Interviewer: A loop tryptophan, flanked by another tryptophan and a tyrosine, marks this site on a Bacillota flavodoxin.

The target sequence is: MKLICYYSYTGNTRALAYKIKEKYGYDICEIKPATPYSDDYDKVVNDAQEEVNMNYQPEIQDLGVNIYDYDTIILMTPVWWYTVASPVNTFLHKYDLKGKTIIPVATNGGWLGHTFEDIERISGANVKEVLSLKYNQDVLTEEDKFNDFLERIDD

The starting nanobody, numbered sequentially like the target, is: EVQLVESGGGLVQPGGSLRLSCTASGMTFDFELAGWYRQAPGNQRELAATIDYRGSTNYADSVKGRFTISRDKNTVYLQMNSLKPEDTAVYYCHLRVEPLGSSTRDYWGQGTQVTVSS

Here is the predicted structure of the unmutated complex.
Amino acid sequence: MKLICYYSYTGNTRALAYKIKEKYGYDICEIKPATPYSDDYDKVVNDAQEEVNMNYQPEIQDLGVNIYDYDTIILMTPVWWYTVASPVNTFLHKYDLKGKTIIPVATNGGWLGHTFEDIERISGANVKEVLSLKYNQDVLTEEDKFNDFLERIDD
Amino acid sequence: EVQLVESGGGLVQPGGSLRLSCTASGMTFDFELAGWYRQAPGNQRELAATIDYRGSTNYADSVKGRFTISRDKNTVYLQMNSLKPEDTAVYYCHLRVEPLGSSTRDYWGQGTQVTVSS
Repeated sequence: MKLICYYSYTGNTRALAYKIKEKYGYDICEIKPATPYSDDYDKVVNDAQEEVNMNYQPEIQDLGVNIYDYDTIILMTPVWWYTVASPVNTFLHKYDLKGKTIIPVATNGGWLGHTFEDIERISGANVKEVLSLKYNQDVLTEEDKFNDFLERIDD
Repeated sequence: EVQLVESGGGLVQPGGSLRLSCTASGMTFDFELAGWYRQAPGNQRELAATIDYRGSTNYADSVKGRFTISRDKNTVYLQMNSLKPEDTAVYYCHLRVEPLGSSTRDYWGQGTQVTVSS
């Protein structure tokens, strides 16, 4: 049983999450920081750098689902400074994900850094079917790659 | 703010060697692509060498076999051997980073002068 679990700052990752939900009807939850990030993109660039460097775990809101009801998590995150976004870092530390399958999807501008390695290391889960999706601002440049993933994720 | 600091430039005779270094302040030294560009008086800035986060390198034809780009944890280097007067230029360090997963940013150093005098 699959759960879509995503964080999005600019909306790119959210849009992809809802395309998967629209096609397959999986349950979906948003990872929401308790304190929203600023609308000032340049401020968040700097704040996120500091957070990633400190391995910071911002408080997140209740997911609204019981994560333990699902054996597979489609975990979707933008890449922040070459790893998961800080709210996703909190998610990975907060829940016991050992024994689950994680299908990570990372939205990025051209480089993933250690994002998938960090997801595997922190979660202890079985990481499978990793997907990197390159954006130029709000434009997905790898639509074929996403469409191929979308066709195969449910078998 | 990220600032790049180059060092290692100077005056050298033809056939000599120099090693340029580039360090970043204000960030972890993680990058999509790092590079060295050069600009001679009256010319456009041109690529000399790049290295990506995997260690894959690329060189301008004019420097292949003479220049080597490399990195360690906190520094990007350009080893320049068999220098020629044509290599005289200001050399700029460049980093391309991806802060938030949707666009890249480019950071440039202030430049370091390399002069090869015959």

How do they meet?

Designer: The structures and all effects on binding are computed predictions, not measurements. The binder's CDR3 lies against target Trp81 and reaches Tyr41, while CDR1 and CDR2 meet target Trp111.

Interviewer: What comes of changing binder Gly26 to Ala, Phe31 to Gln and Gly101 to Asn?

Designer: The variant ranks lower. Gly101 normally hydrogen-bonds to the backbone of target Val79 and Asn108, where a side chain may not fit. The variant has no reliable placement, however, and any of the substitutions could be responsible.

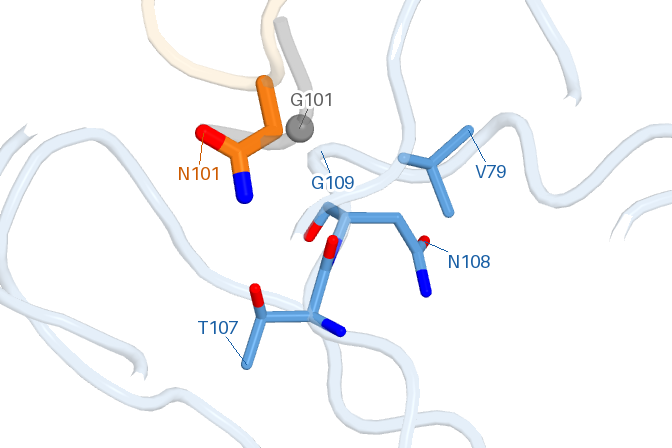
Binder Gly101 to Asn, with the old residue gray, the new one orange, and target Val79, Asn108 and Gly109 blue. In every panel, a dashed line is a polar contact in that particular model; the text goes by what most predictions agree on, which may be fewer bonds.

Interviewer: And Gly26 to Gln with Val97 to Met?

Designer: That pair is expected to hurt. Gly26's backbone bonds to target Gln49, and Val97 rests against target Trp81. Longer side chains might disturb either contact, but the new arrangement is uncertain.

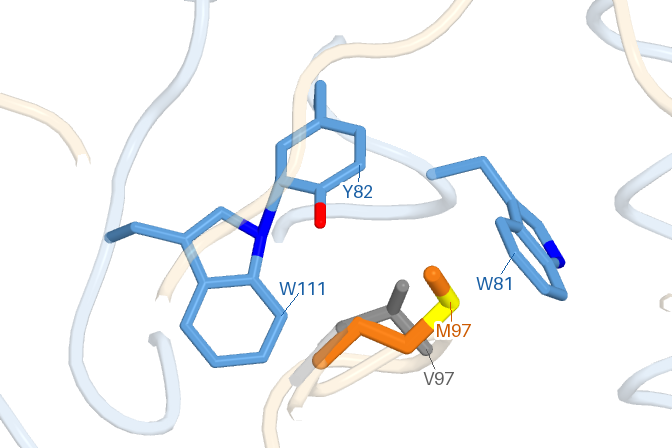
Binder Val97 to Met beside target Trp81, Tyr82 and Trp111.

Interviewer: What about Asp30 to Glu, Glu32 to Leu and Gly101 to Asp?

Designer: The modelled interface deteriorates. Asp30 and Glu32 both touch target Trp111, and their replacements cannot be located confidently. Losing Gly101 is again a suspect, though not an isolated one.

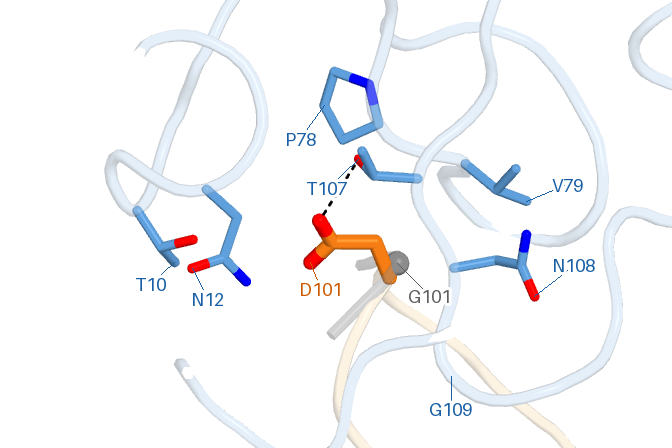
Binder Gly101 to Asp among target Thr10, Val79 and Asn108.

Interviewer: Tyr53 to Phe, alone?

Designer: It is predicted to boost binding and becomes the current lead. Either ring lies against target Trp111, so that contact doesn't explain the gain. Elsewhere, binder Val2 meets target Trp81 and Gly101 gains a backbone bond to target Gly109, while binder Thr28 and Glu98 lose contacts.

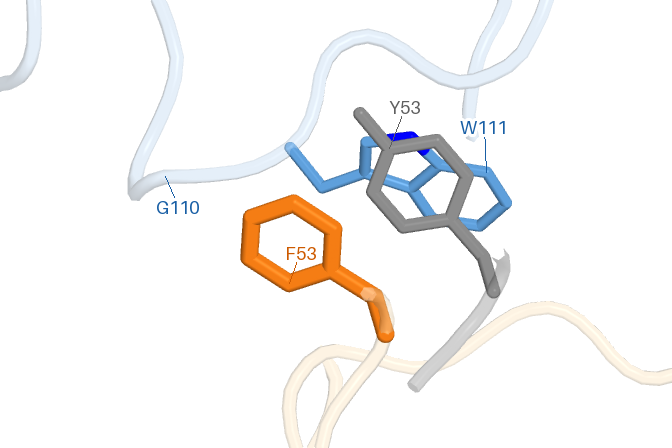
Binder Tyr53 to Phe beside target Gly110 and Trp111.

Interviewer: On that lead, how do Met27 to Trp, Val97 to Met and Gly101 to Gln fare?

Designer: They rank far lower. Met27 and Val97 both contact target Trp81, and Gly101 fits against the target backbone. Every substitution adds bulk, so crowding is plausible, though no dependable structure shows it.

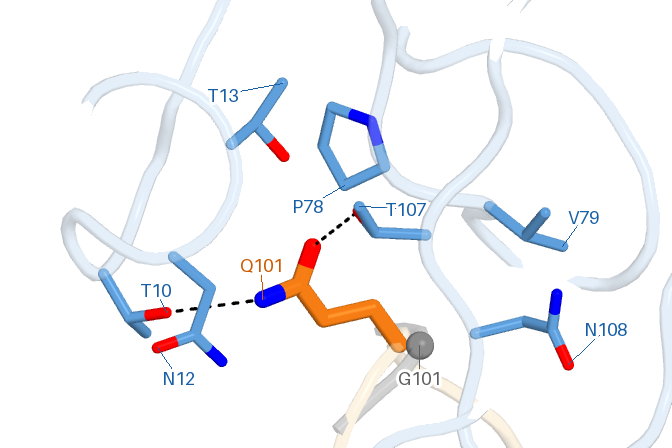
Binder Gly101 to Gln near target Asn12, Val79 and Asn108.

Interviewer: Asp30 to Ser with Tyr107 to Trp?

Designer: Together they are predicted to diminish binding. In the lead, Asp30 touches target Tyr82 and Trp111, and binder Tyr107 touches target Trp81. With the variant's placement unclear, either change could matter.

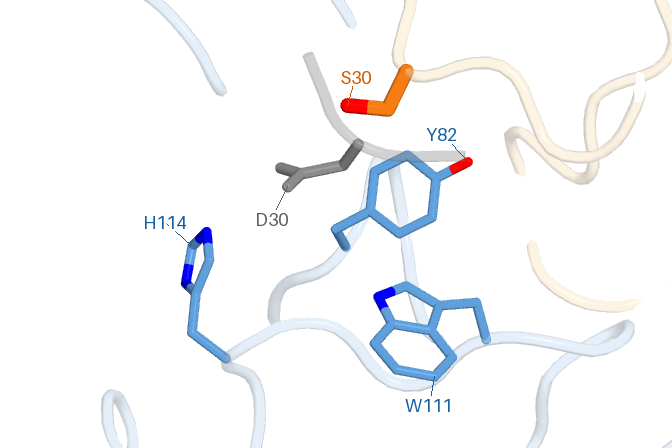
Binder Asp30 to Ser beside target Tyr82, Trp111 and His114.

Interviewer: What does Phe31 to Met do?

Designer: It is expected to hurt. Phe31 only grazes target Tyr82 and Trp111, and the variant settles nowhere convincingly, so contacts explain little. Perhaps the ring supports CDR1's shape.

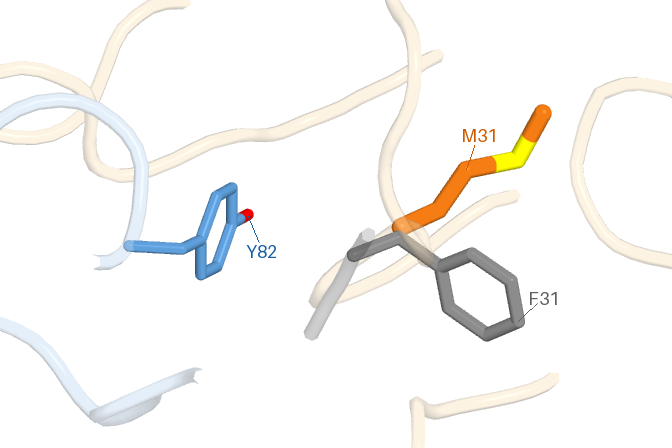
Binder Phe31 to Met near target Tyr82.

Interviewer: Take Glu32 to Lys, Glu98 to Arg and Pro99 to Ser.

Designer: The modelled interface deteriorates sharply. Glu32 hydrogen-bonds to the backbone of target Trp111, Glu98 lies against target Gly109, and Pro99 nestles against target Val45 and Trp81. The new contacts are unknown, but reversing those charges and loosening the loop could both be costly.

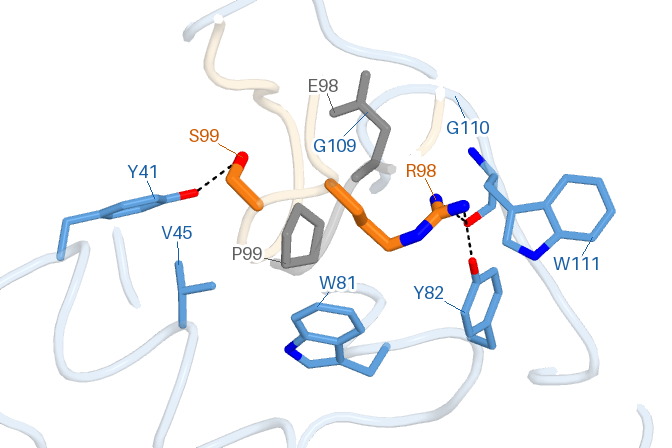
Binder Glu98 to Arg and Pro99 to Ser among target Val45, Trp81, Tyr82 and Gly109.

Interviewer: Suppose Asp30 to Ser comes with Arg105 to Ala?

Designer: This variant ranks lower. Alanine cannot keep Arg105's salt bridge to target Asp42. Still, the geometry is uncertain, and Ser30 appears in another lower-ranked variant, so the bridge may not be the whole story.

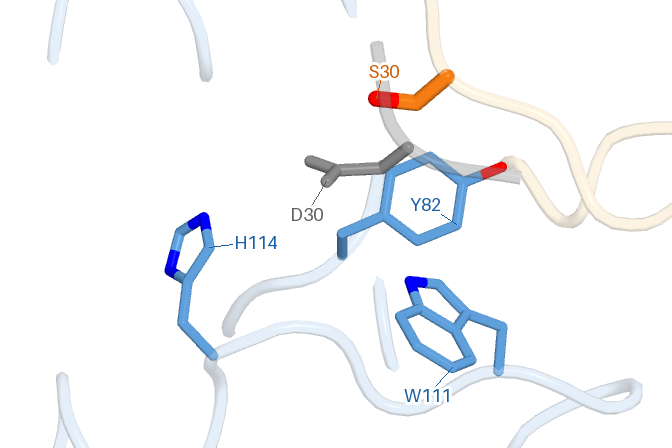
Binder Asp30 to Ser with target Tyr82, Trp111 and His114.

Interviewer: Glu32 to Ala, Leu100 to Phe and Arg105 to Glu?

Designer: They are predicted to diminish binding greatly. Leu100 occupies a hydrophobic pocket of target Tyr9, Tyr41, Val44, Val45 and Trp80. Without a trustworthy complex, I can only infer that phenylalanine fits poorly, Glu105 repels target Asp42, or Glu32's hydrogen bond is missed.

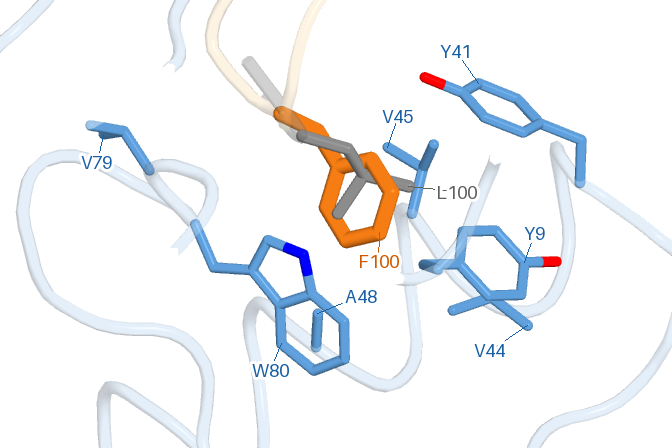
Binder Leu100 to Phe among target Tyr9, Tyr41, Val44, Val45 and Trp80.

Interviewer: How about Gly26 to Val, Val97 to Phe and Ser102 to Asn?

Designer: That combination is expected to hurt. Gly26's backbone now bonds to target Asn53, Val97 touches target Trp81 and Tyr82, and Ser102 bonds to target Tyr41. What replaces these contacts is unresolved, though bulk at binder positions 26 and 97 again accompanies a decline.

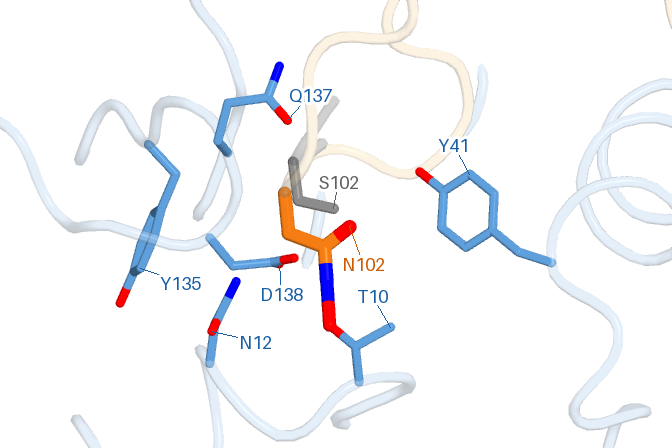
Binder Ser102 to Asn near target Thr10, Tyr41 and Gln137.

Interviewer: And Glu32 to Asp with Ser102 to Gln?

Designer: The modelled interface improves greatly, making this the current lead. The shorter Asp32 keeps the bond to target Trp111's backbone and adds hydrogen bonding to target Tyr82. Gln102 trades serine's bond to target Tyr41 for one to Thr10, retaining its backbone pairing with target Gln137. Side-chain length probably suits both sites better, but neither substitution can take sole credit.

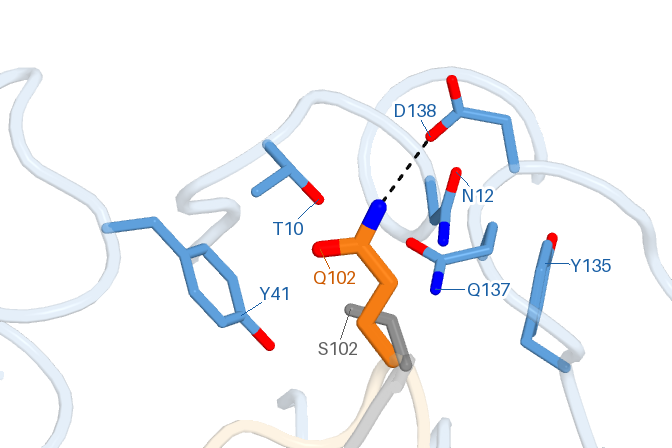
Binder Ser102 to Gln near target Thr10, Tyr41 and Gln137.

Interviewer: From there, Phe53 to Tyr, Arg54 to Glu and Glu98 to Ser?

Designer: The set is expected to help and carries forward as the current lead. The restored Tyr53 still touches target Trp111, and neither residue at binder position 54 makes a lasting contact. Ser98 keeps bonds to target Tyr82 and Gly110 but sheds others, while Gln102 now leans on target Tyr41. These contacts don't clearly explain the gain, and Tyr53 need not contribute, since Phe ranks higher when compared alone.

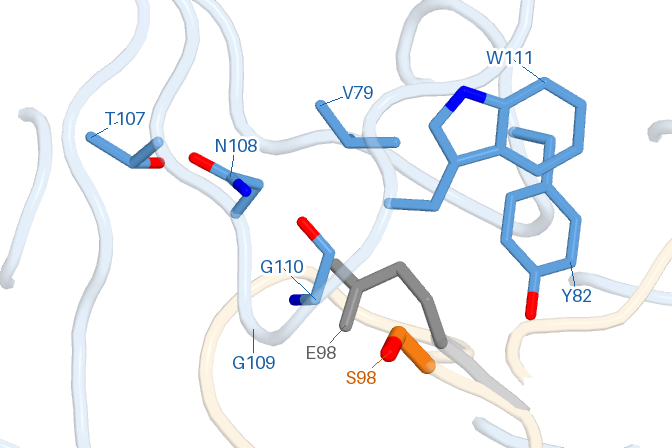
Binder Glu98 to Ser beside target Tyr82, Gly109 and Gly110.

Interviewer: What follows from Asp32 to Tyr?

Designer: It ranks far lower. Tyrosine still sits against target Tyr82, Gly110 and Trp111, but aspartate's hydrogen bonds vanish, as do contacts made by binder Val2, Asp30 and Ser98. This suggests the spot needs a compact hydrogen-bond acceptor, despite its aromatic surroundings.

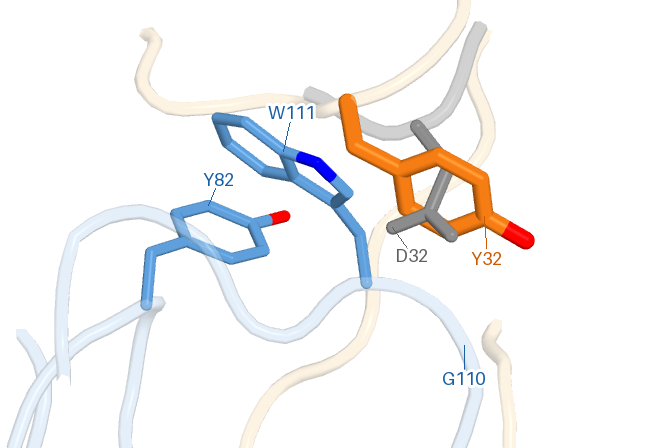
Binder Asp32 to Tyr beside target Tyr82, Gly110 and Trp111.

Interviewer: And Asp30 to Phe?

Designer: Predicted binding is essentially unchanged, so the lead keeps Asp30. Phenylalanine touches target Tyr82 and Trp111 as before and also reaches His114, but the extra contact brings no evident benefit.

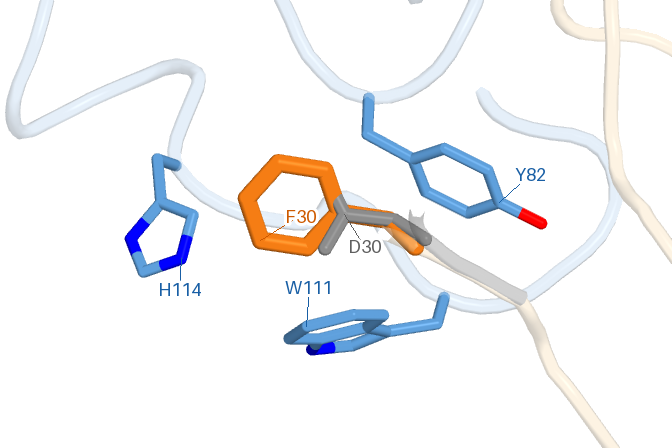
Binder Asp30 to Phe beside target Tyr82, Trp111 and His114.

Interviewer: What about Val97 to Trp with Leu100 to Asp?

Designer: The modelled interface deteriorates badly. No credible arrangement emerges, but burying a charge in Leu100's hydrophobic pocket should be costly, and tryptophan may crowd target Trp81. Their effects cannot be separated.

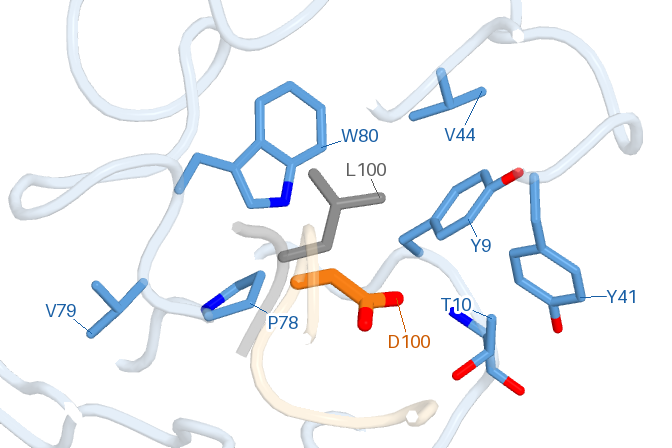
Binder Leu100 to Asp among target Tyr9, Tyr41, Val44 and Trp80.

Interviewer: Which design ranks highest overall?

Designer: The one carrying Glu32 to Asp, Arg54 to Glu, Glu98 to Ser and Ser102 to Gln. It ranks far above the start, with a confidently predicted interface.

Its sequence is: EVQLVESGGGLVQPGGSLRLSCTASGMTFDFDLAGWYRQAPGNQRELAATIDYEGSTNYADSVKGRFTISRDKNTVYLQMNSLKPEDTAVYYCHLRVSPLGQSTRDYWGQGTQVTVSS

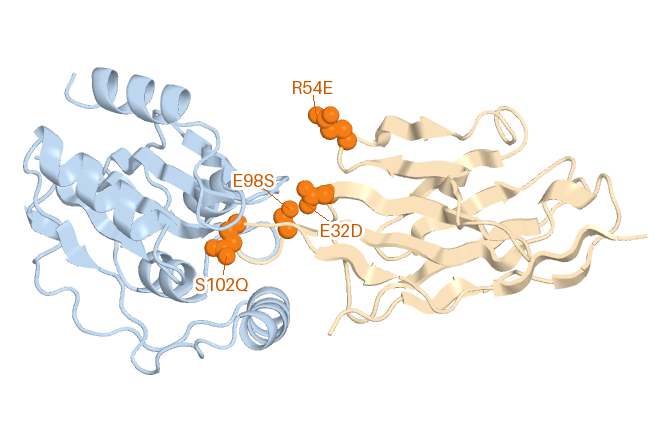
The whole final complex, with the target pale blue, the binder pale orange and side chains that differ from the start as orange spheres.

Interviewer: So what does this target want from a binder?

Designer: The predictions favor a CDR3 with Val97 and Pro99 against target Trp81, an aliphatic Leu100 in the hydrophobic pocket, and Gly101 pairing with the target backbone. Around that core, they favor a small polar Ser98, a longer polar Gln102 reaching target Thr10 and Asn12, and a positive Arg105 opposite target Asp42. These preferences come from combined substitutions, so each is tentative.

Near target Tyr82 and Trp111, they favor a short hydrogen-bonding Asp32, with Phe kept at binder position 31. Position 53 accommodates Phe or Tyr, and position 30 accepts Asp or Phe. They argue against tyrosine at 32 and, less directly, against added bulk at 26, 97 or 101, a charge or aromatic ring at 100, and charge reversal at 32 or 105.